# Side-chain chemistry of a minibinder against a Cyclophyllidea ferroxidase

The site on this Cyclophyllidea ferroxidase poses a problem of mixed chemistry. Its strands and loops set valine, tryptophan and proline beside serine, asparagine and charged residues, so a binder must cover nonpolar patches without stranding the polar groups between them. The binder here is a helical protein of 71 residues.

Target sequence, possibly a single domain: MFAKQSLSFLHRLIRPVVVRSLPSIASNCRNISKISQVQIARYATLPAEQVSSYSNLTPIEFERQSEHTLQFLNTFMEDLSDKFDLGTHFDVSYANGVLSVAFGSAYGTYVLNKQTPNKQIWLSSPKSGPKRFDYNPTMHSWTYRHDNSDLFDLLSKEISEIVNSPVIIRNPLLDS

Starting binder: DDDDEKEEEAEQFIENMRQVVKALLKKHGGNKPKVREMALDILENWASHEEDWPEELSDEIKELIEEIINN

The two are predicted to dock like this:
């Protein structure tokens, strides 16, 4: 049993880990230097993110789309136990903008939640780690901008691996 | 701010875990052992998938989990 005294938090400030800026930038302009290109991309994104969320959704539209998505996924995940024997450790819960789907110790727990200030859905995937999804109102889908992953495609792939059978989660936002 | 991005990411994980633990406690009727297990699984998943994960961030989040559960 570990015994951690709470005094460690009083003496340890979160120190910034020296993390280099992302080196890869869209190659839409081969400017003067790669370092300037990385800094320019950060600053170009930063003003937009400082003024508004990464997406330009209204708060009301974000709430509608995110709630629709999480309620749909909650129902979809609950229905999985009708199709597959997921065992007694399988558990789905949705409350207060947080959806959790437990697959037991072998696969872990998926968590999706609203991050309203950023107008994002956060995913904690036990298989692929944390991802932050932005809503694309033109495509009516949730996209992880760093690798263009679609939320529903990612979940389809990962759930299929867990149940060892094809599972397709159709984007509910495309069929109004 | 130049070094705010990494510090901001750490704070986002802390706040995300706070939100998650509170929701899990409410949903599971205050079943503290179950919520603790779920939260620790989530934390381990984050730590194992992030290449530059600070070890002290895990300790801070573990303290947070206990604070919320024992509130």
């Amino acid at each position: 049993m570990f015994a951690k005294q709470s005094l460690s938090f009083l003496h340890r400030l979160i120190r910034p880990v020296v993390v280099r800026s992302l080196p890869s930038i869209a190659s839409n302009c081969r400017n003067i230097s790669k370092i300037s290109q990385v800094q320019i991309a950060r600053y170009a994104t930063l003003p937009a993110e400082q003024v508004s969320s990464y997406s330009n959704l209204t708060p009301i539209e974000f709430e509608r789309q995110s709630e629709h998505t999480l309620q749909f996924l909650n129902t979809f995940m609950e229905d999985l136990s009708d199709k597959f024997d997921l065992g007694t450790h399988f558990d789905v819960s949705y409350a207060n903008g947080v959806l959790s789907v437990a697959f037991g110790s072998a696969y872990g727990t998926y968590v999706l939640n609203k991050q309203t200030p950023n107008k994002q859905i956060w995913l904690s995937s036990p298989k692929s780690g944390p991802k932050r999804f932005d809503y694309n109102p033109t495509m009516h889908s949730w996209t992880y901008r760093h690798d263009n992953s679609d939320l529903f495609d990612l979940l389809s792939k990962e759930i299929s691996e867990i149940v060892n059978s094809p599972v397709i989660i159709r984007n509910p936002l495309l069929d109004s | 701010d130049d070094d705010d991005e990494k510090e901001e990411e750490a704070e986002q994980f802390i706040e995300n875990m706070r939100q998650v633990v509170k929701a899990l406690l409410k949903k599971h009727g205050g079943n503290k052992p179950k919520v603790r297990e779920m939260a620790l699984d989530i934390l381990e998943n984050w730590a194992s998938h992030e290449e530059d994960w600070p070890e002290e961030l895990s300790d801070e989040i573990k303290e947070l989990i206990e604070e919320i559960i024992n509130n």

All structures and effects are computational, with a prediction rather than an experiment deciding each verdict. Every mutant is made from, and compared with, the best design so far, called the parent.

## 1. K6Y

Lys6, in the binder's first helix, has no steady contact with the target. Replacing it with tyrosine is predicted to be beneficial, and this mutant becomes the parent. The ring only grazes target Leu10, while a shift in pose costs the packing of binder Asn45 on target Pro126 and binder Trp46 on target Ser124. These contacts do not explain the gain.

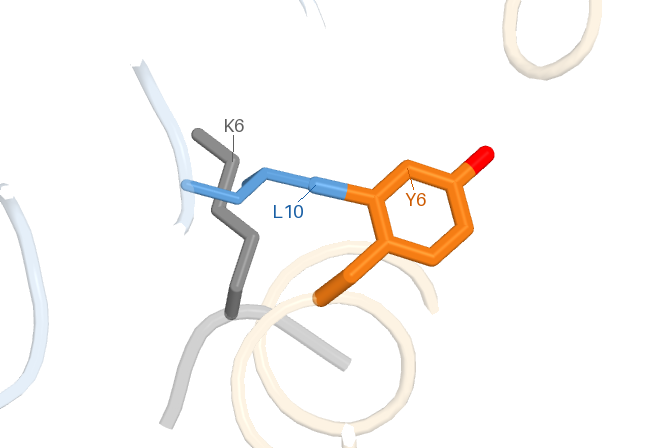
K6Y near target Leu10, with the old side chain in gray, the new one in orange and target residues in blue. Each close-up shows one of several predicted models, with close polar atoms joined by dashes; a bond that most other predictions lack is treated as absent in the text.

## 2. E50N

Glu50, in the loop after the binder's second helix, rests against target Pro130. The swap to asparagine is predicted to be deleterious, so the parent stays. Asn50 merely brushes target Arg42 in a shifted pose. The shorter, neutral side chain may be less able to hold this loop against the proline.

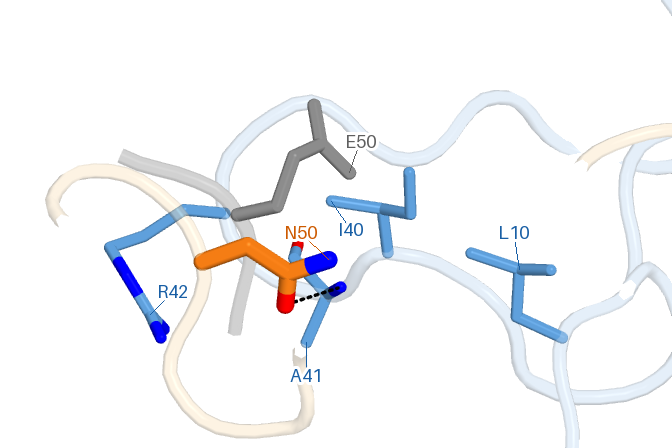
E50N with target Leu10, Ile40, Ala41 and Arg42.

## 3. V20A

Binder Val20, in the first helix, packs against target Val111. Trimming it to alanine is predicted to be strongly deleterious. Ala20 hardly reaches target Val98, and the hydrogen bond to target Ser124 passes from binder Trp46 to binder Asn45. Removing two methyl groups probably leaves a gap over the target's nonpolar patch.

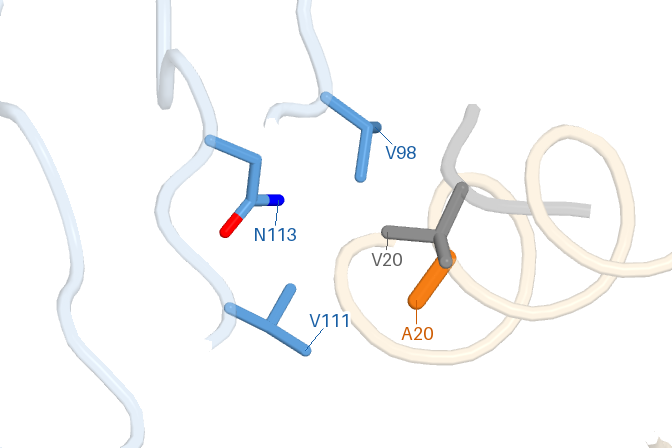
V20A with target Val98, Val111 and Asn113.

## 4. W46G

Trp46, in the binder's second helix, hydrogen-bonds to target Ser124 and lies on target Pro130. Glycine here is predicted to be deleterious, though with some doubt. It scarcely touches the proline, and binder Gln12 and Phe13 leave target Trp122. Binder Asn45 loses its backbone bond to target Ser125 but bonds to Ser124 and packs on Ser125 and Pro126, perhaps partly compensating for the missing ring.

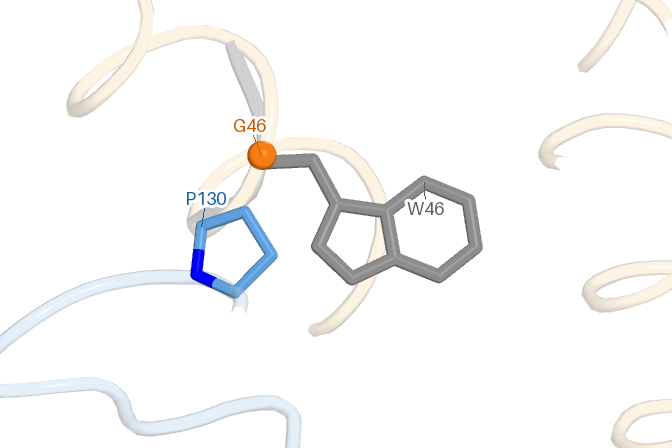
W46G beside target Pro130.

## 5. N16R

Asn16, in the binder's first helix, hydrogen-bonds to target Asn113 and packs against target Trp122. The prediction for arginine is strongly deleterious. Arg16 lies against Asn113 and bonds to the backbone of target Lys114, but both original interactions disappear, as does the packing of binder Trp46 on target Pro130. The long, charged chain seems to suit this spot less well than a compact amide.

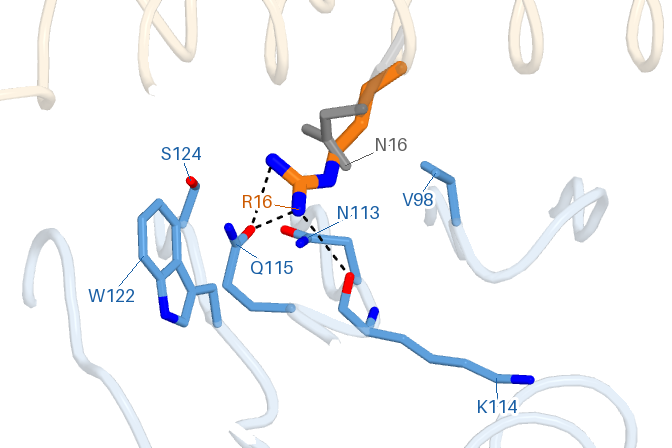
N16R with target Asn113, Lys114, Gln115 and Trp122.

## 6. D2F and P54D

Binder Asp2, at the start of the first helix, grazes target Arg20, and binder Pro54, in the loop before the third helix, grazes target Leu10. Together the swaps are predicted to be deleterious. Phe2 packs against target Arg12, while Asp54 remains barely in contact with Leu10. Losing the proline could loosen the loop, but the two effects cannot be separated.

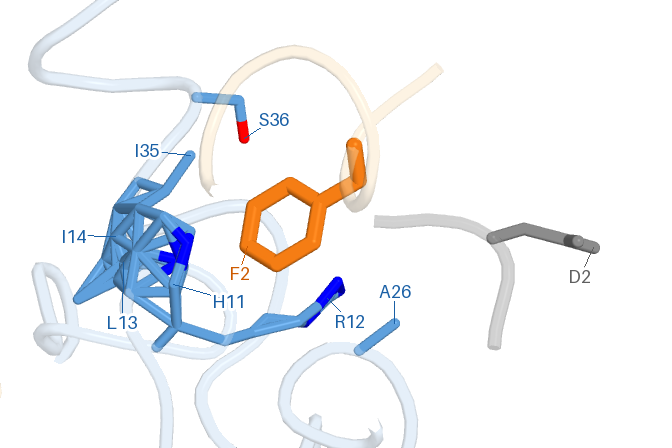
D2F with target residues including His11, Arg12, Leu13 and Ile14.

## 7. E5S and K26I

Both positions lie in the binder's first helix, where Glu5 has no lasting target contact and Lys26 just reaches target Asn96. This pair is predicted to be neutral and is not carried forward. Ser5 stays clear of the target and Ile26 only skims Asn96, consistent with both positions being peripheral.

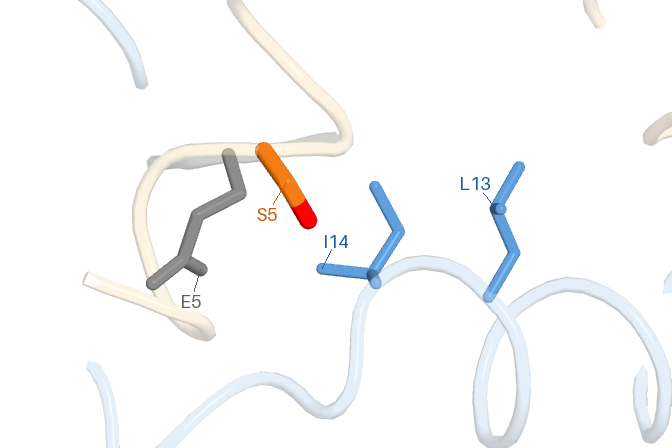
E5S near target Leu13 and Ile14.

## 8. N16D

Here aspartate replaces binder Asn16, the partner of target Asn113 and Trp122. The swap is predicted to be strongly deleterious, and the mutant has no reliably placed complex from which to read contacts. Aspartate keeps the size of asparagine but adds a charge and removes the side-chain hydrogen-bond donor. Taken with arginine, this suggests that the position needs a neutral polar group.

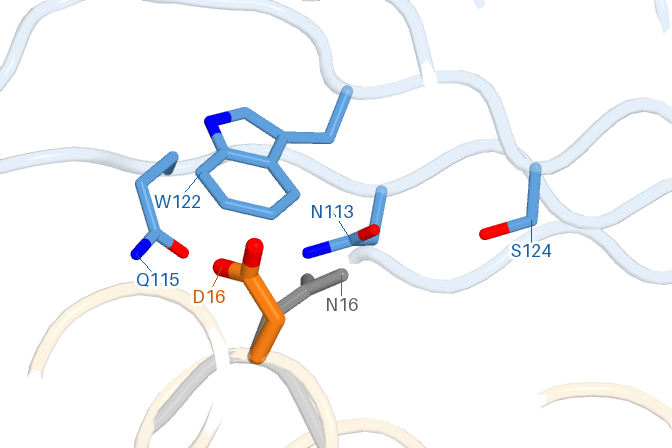
N16D laid onto the parent's pose, with target Asn113, Gln115, Trp122 and Ser124.

## 9. E9P

Glu9, in the binder's first helix, forms a salt bridge with target Arg132. Proline is predicted to be deleterious here. It makes no steady target contact, and the pose moves. Besides removing the charge pair, proline lacks the backbone NH that a helix uses for hydrogen bonding, so either change could be responsible.

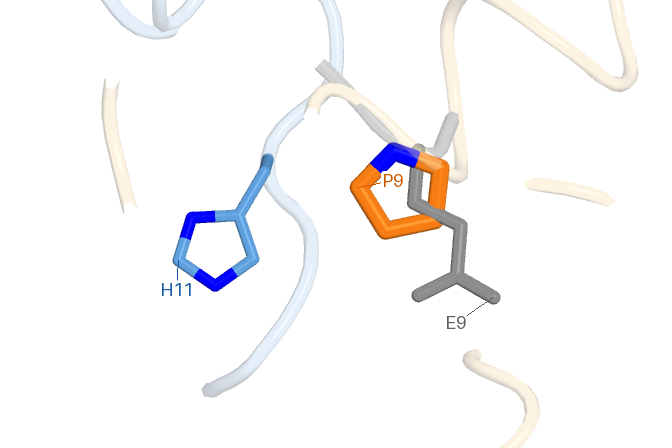
E9P near target His11.

## 10. E51P and W53F

Neither Glu51 nor Trp53, both in the loop after the binder's second helix, touches the target consistently. Swapping both is predicted to be deleterious. The new residues also stay out of contact, yet binder Trp46 loses its hydrogen bond to target Ser124 and binder Glu50 leaves target Pro130. The effect is probably indirect, through a reshaped loop that displaces its neighbours.

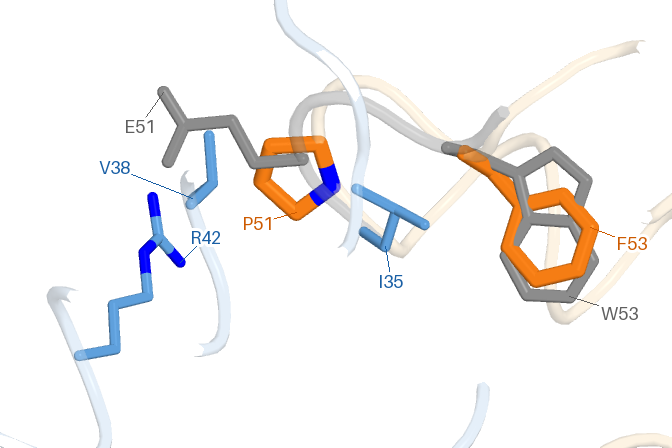
E51P and W53F with target Ile35, Val38 and Arg42.

## 11. Q12W and D52N

Gln12, in the binder's first helix, packs against target Trp122 and hydrogen-bonds to target Arg132; the binder's loop residue Asp52 has no regular partner. The combined change is predicted to be deleterious. Binder Trp12 lies against target Asn118 and Trp122 without the bond to Arg132, and Asn52 brushes target Phe2. Added aromatic surface may not repay the lost polar contact, although the loop swap could also contribute.

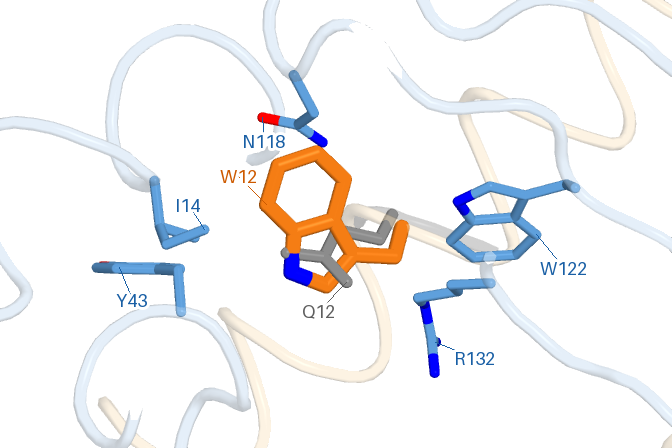
Q12W with target Asn118, Trp122 and Arg132.

## 12. Q19H and N45I

Gln19, in the binder's first helix, lightly touches target Val98, Asn113, Lys114 and Gln115. Asn45, in its second helix, hydrogen-bonds to the backbone of target Ser125. This pair is predicted to be strongly beneficial, and the mutant becomes the parent, retaining Tyr6.

His19 bonds to the backbone of target Asn96 and packs on Val98, while Ile45 covers target Ser124, Ser125, Pro126 and Gly129. In the shifted pose, binder Lys34 forms a salt bridge with target Asp91 and binder Trp46 packs on target Arg132. Binder Glu9 loses its bridge to Arg132, and binder Gln12 leaves target Trp122. Closer packing at both swapped positions plausibly outweighs these losses, but neither swap can be credited alone.

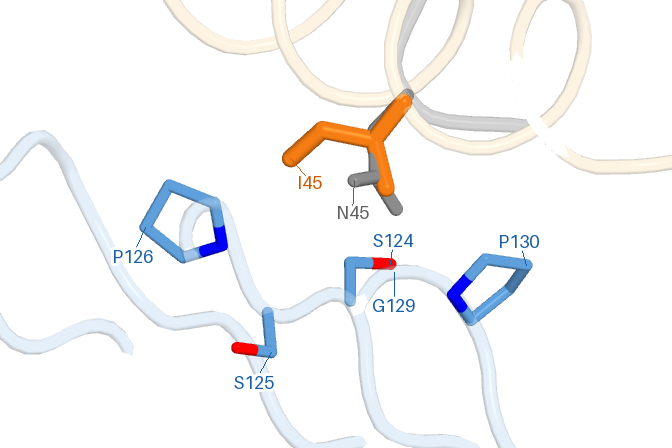
N45I with target Ser124, Ser125, Pro126, Gly129 and Pro130.

## 13. Y6K and I45N

These swaps restore two starting residues while keeping His19. In the parent, Tyr6 packs against target Met1 and Ala3, and Ile45 covers the target's Ser124 to Gly129 stretch. The double reversal is predicted to be strongly deleterious. Lys6 has no steady contact, and Asn45 hydrogen-bonds to target Ser124 and the Ser125 backbone. Binder Gln12 regains target Trp122, but binder Trp46 loses its packing on both Trp122 and Arg132. His19 alone thus appears insufficient, and the restored hydrogen bonds seem not to replace the lost packing.

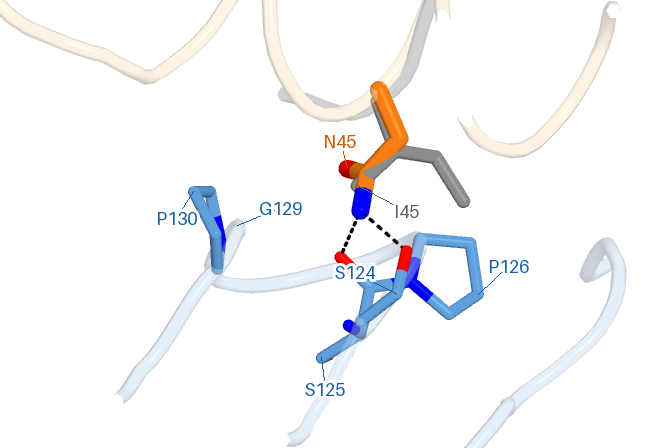
I45N with target Ser124, Ser125, Pro126, Gly129 and Pro130.

## 14. A23G

Ala23, in the binder's first helix, sits against target Val98. Removing its methyl group is predicted to be neutral, and the parent is retained. Gly23 skims target Ala95, Asn96 and Val98. Binder Leu24 takes up packing on Val98 as Val20 leaves it, and binder Lys26 replaces Lys27 on target Ala95. Neighbouring side chains apparently absorb the change.

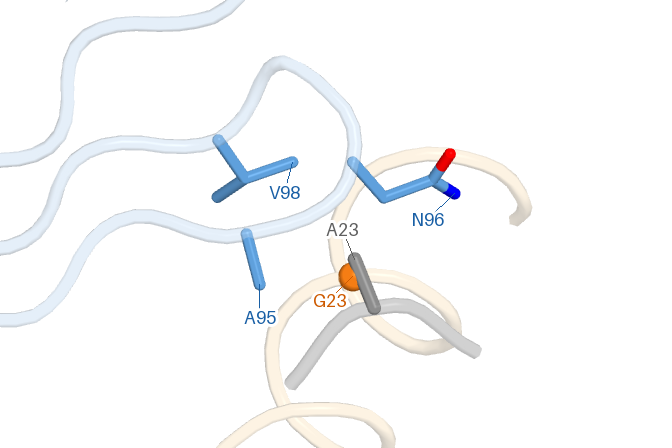
A23G with target Ala95, Asn96 and Val98.

## 15. K26Q and H28L

Near the end of the binder's first helix, Lys26 grazes target Asn96, and His28 grazes target Asp91 and Ser93. Changing both is predicted to be strongly deleterious, and no trustworthy pose emerges. Such light contacts do not explain so large an effect. The earlier tolerance of Ile26 casts suspicion on H28L, but that involved a different residue and parent.

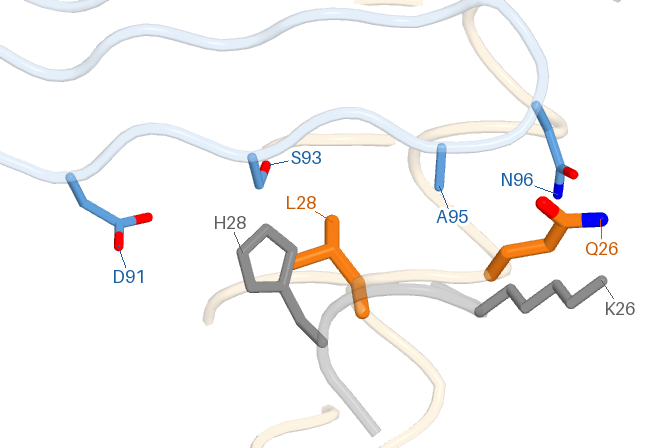
K26Q and H28L laid onto the parent's pose, with target Asp91, Ser93, Ala95 and Asn96.

## 16. K22E

Lys22, in the binder's first helix, makes no persistent target contact. Reversing its charge is predicted to be neutral, leaving the parent in place. Glu22 likewise finds no partner, which suggests that charge matters little this far from the target.

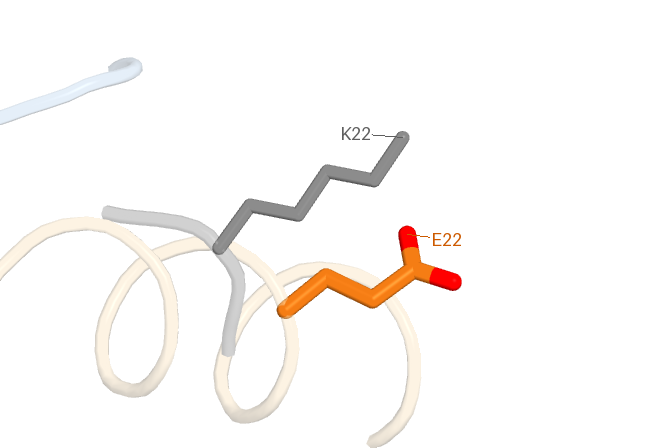
K22E, with no target residue close enough to be drawn.

## 17. H19N and E55M

Binder His19 bonds to the backbone of target Asn96 and packs on target Val98, whereas Glu55, in the binder's third helix, has no steady contact. These swaps are predicted to be deleterious. Neither new residue engages the target steadily, and binder Lys27 leaves target Ala95. Asparagine may be too short to do the work of histidine, though a contribution from Met55 cannot be excluded.

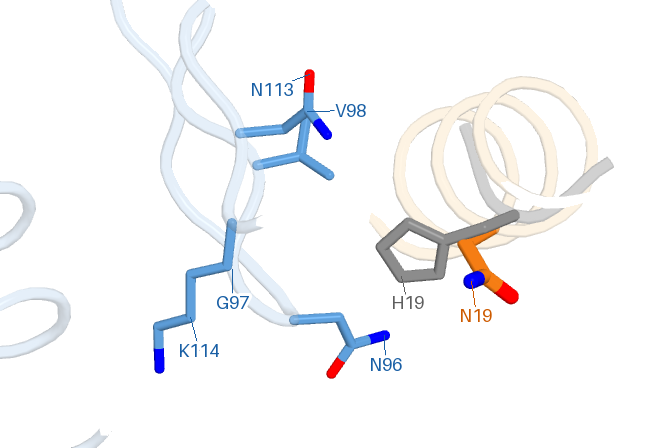
H19N with target Asn96, Gly97, Val98, Asn113 and Lys114.

## What the target asks of a binder

The best design is mutant 12, which carries K6Y, Q19H and N45I and is predicted, in a confidently modelled complex, to bind far better than the starting design.

Final binder: DDDDEYEEEAEQFIENMRHVVKALLKKHGGNKPKVREMALDILEIWASHEEDWPEELSDEIKELIEEIINN

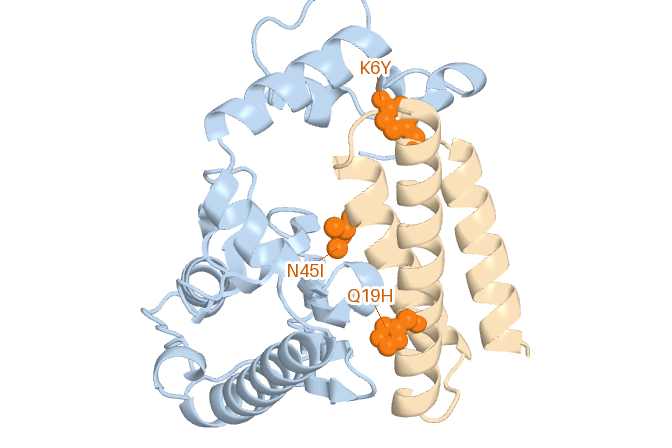
The final complex, with the target in pale blue, the binder in pale orange and the side chains changed from the start as orange spheres.

Along the binder's first helix, the predictions favor a neutral amide at position 16, facing target Asn113 and Trp122, and a nonpolar side chain larger than alanine at 20, over the target's valine patch. Tyrosine is favored at 6, where it ends up against the target's N-terminus.

In the second helix, they probably favor tryptophan at 46, which combines packing on target Trp122, Pro130 and Arg132 with a hydrogen bond to Ser124. Isoleucine at 45, covering the target's Ser124 to Gly129 stretch, is favored together with histidine at 19, which reaches target Asn96 and Val98; these two are never tested singly. Glutamate is preferred to asparagine at 50, and in the final model binder Glu50 and Lys34 pair with target Arg132 and Asp91, respectively.

Binder positions 22 and 23 tolerate the swaps tried. The predictions weigh against either charge at 16, a smaller residue at 20, proline at 9, and the paired changes at 26 and 28 or in the loop after the second helix, where even residues that miss the target appear to matter.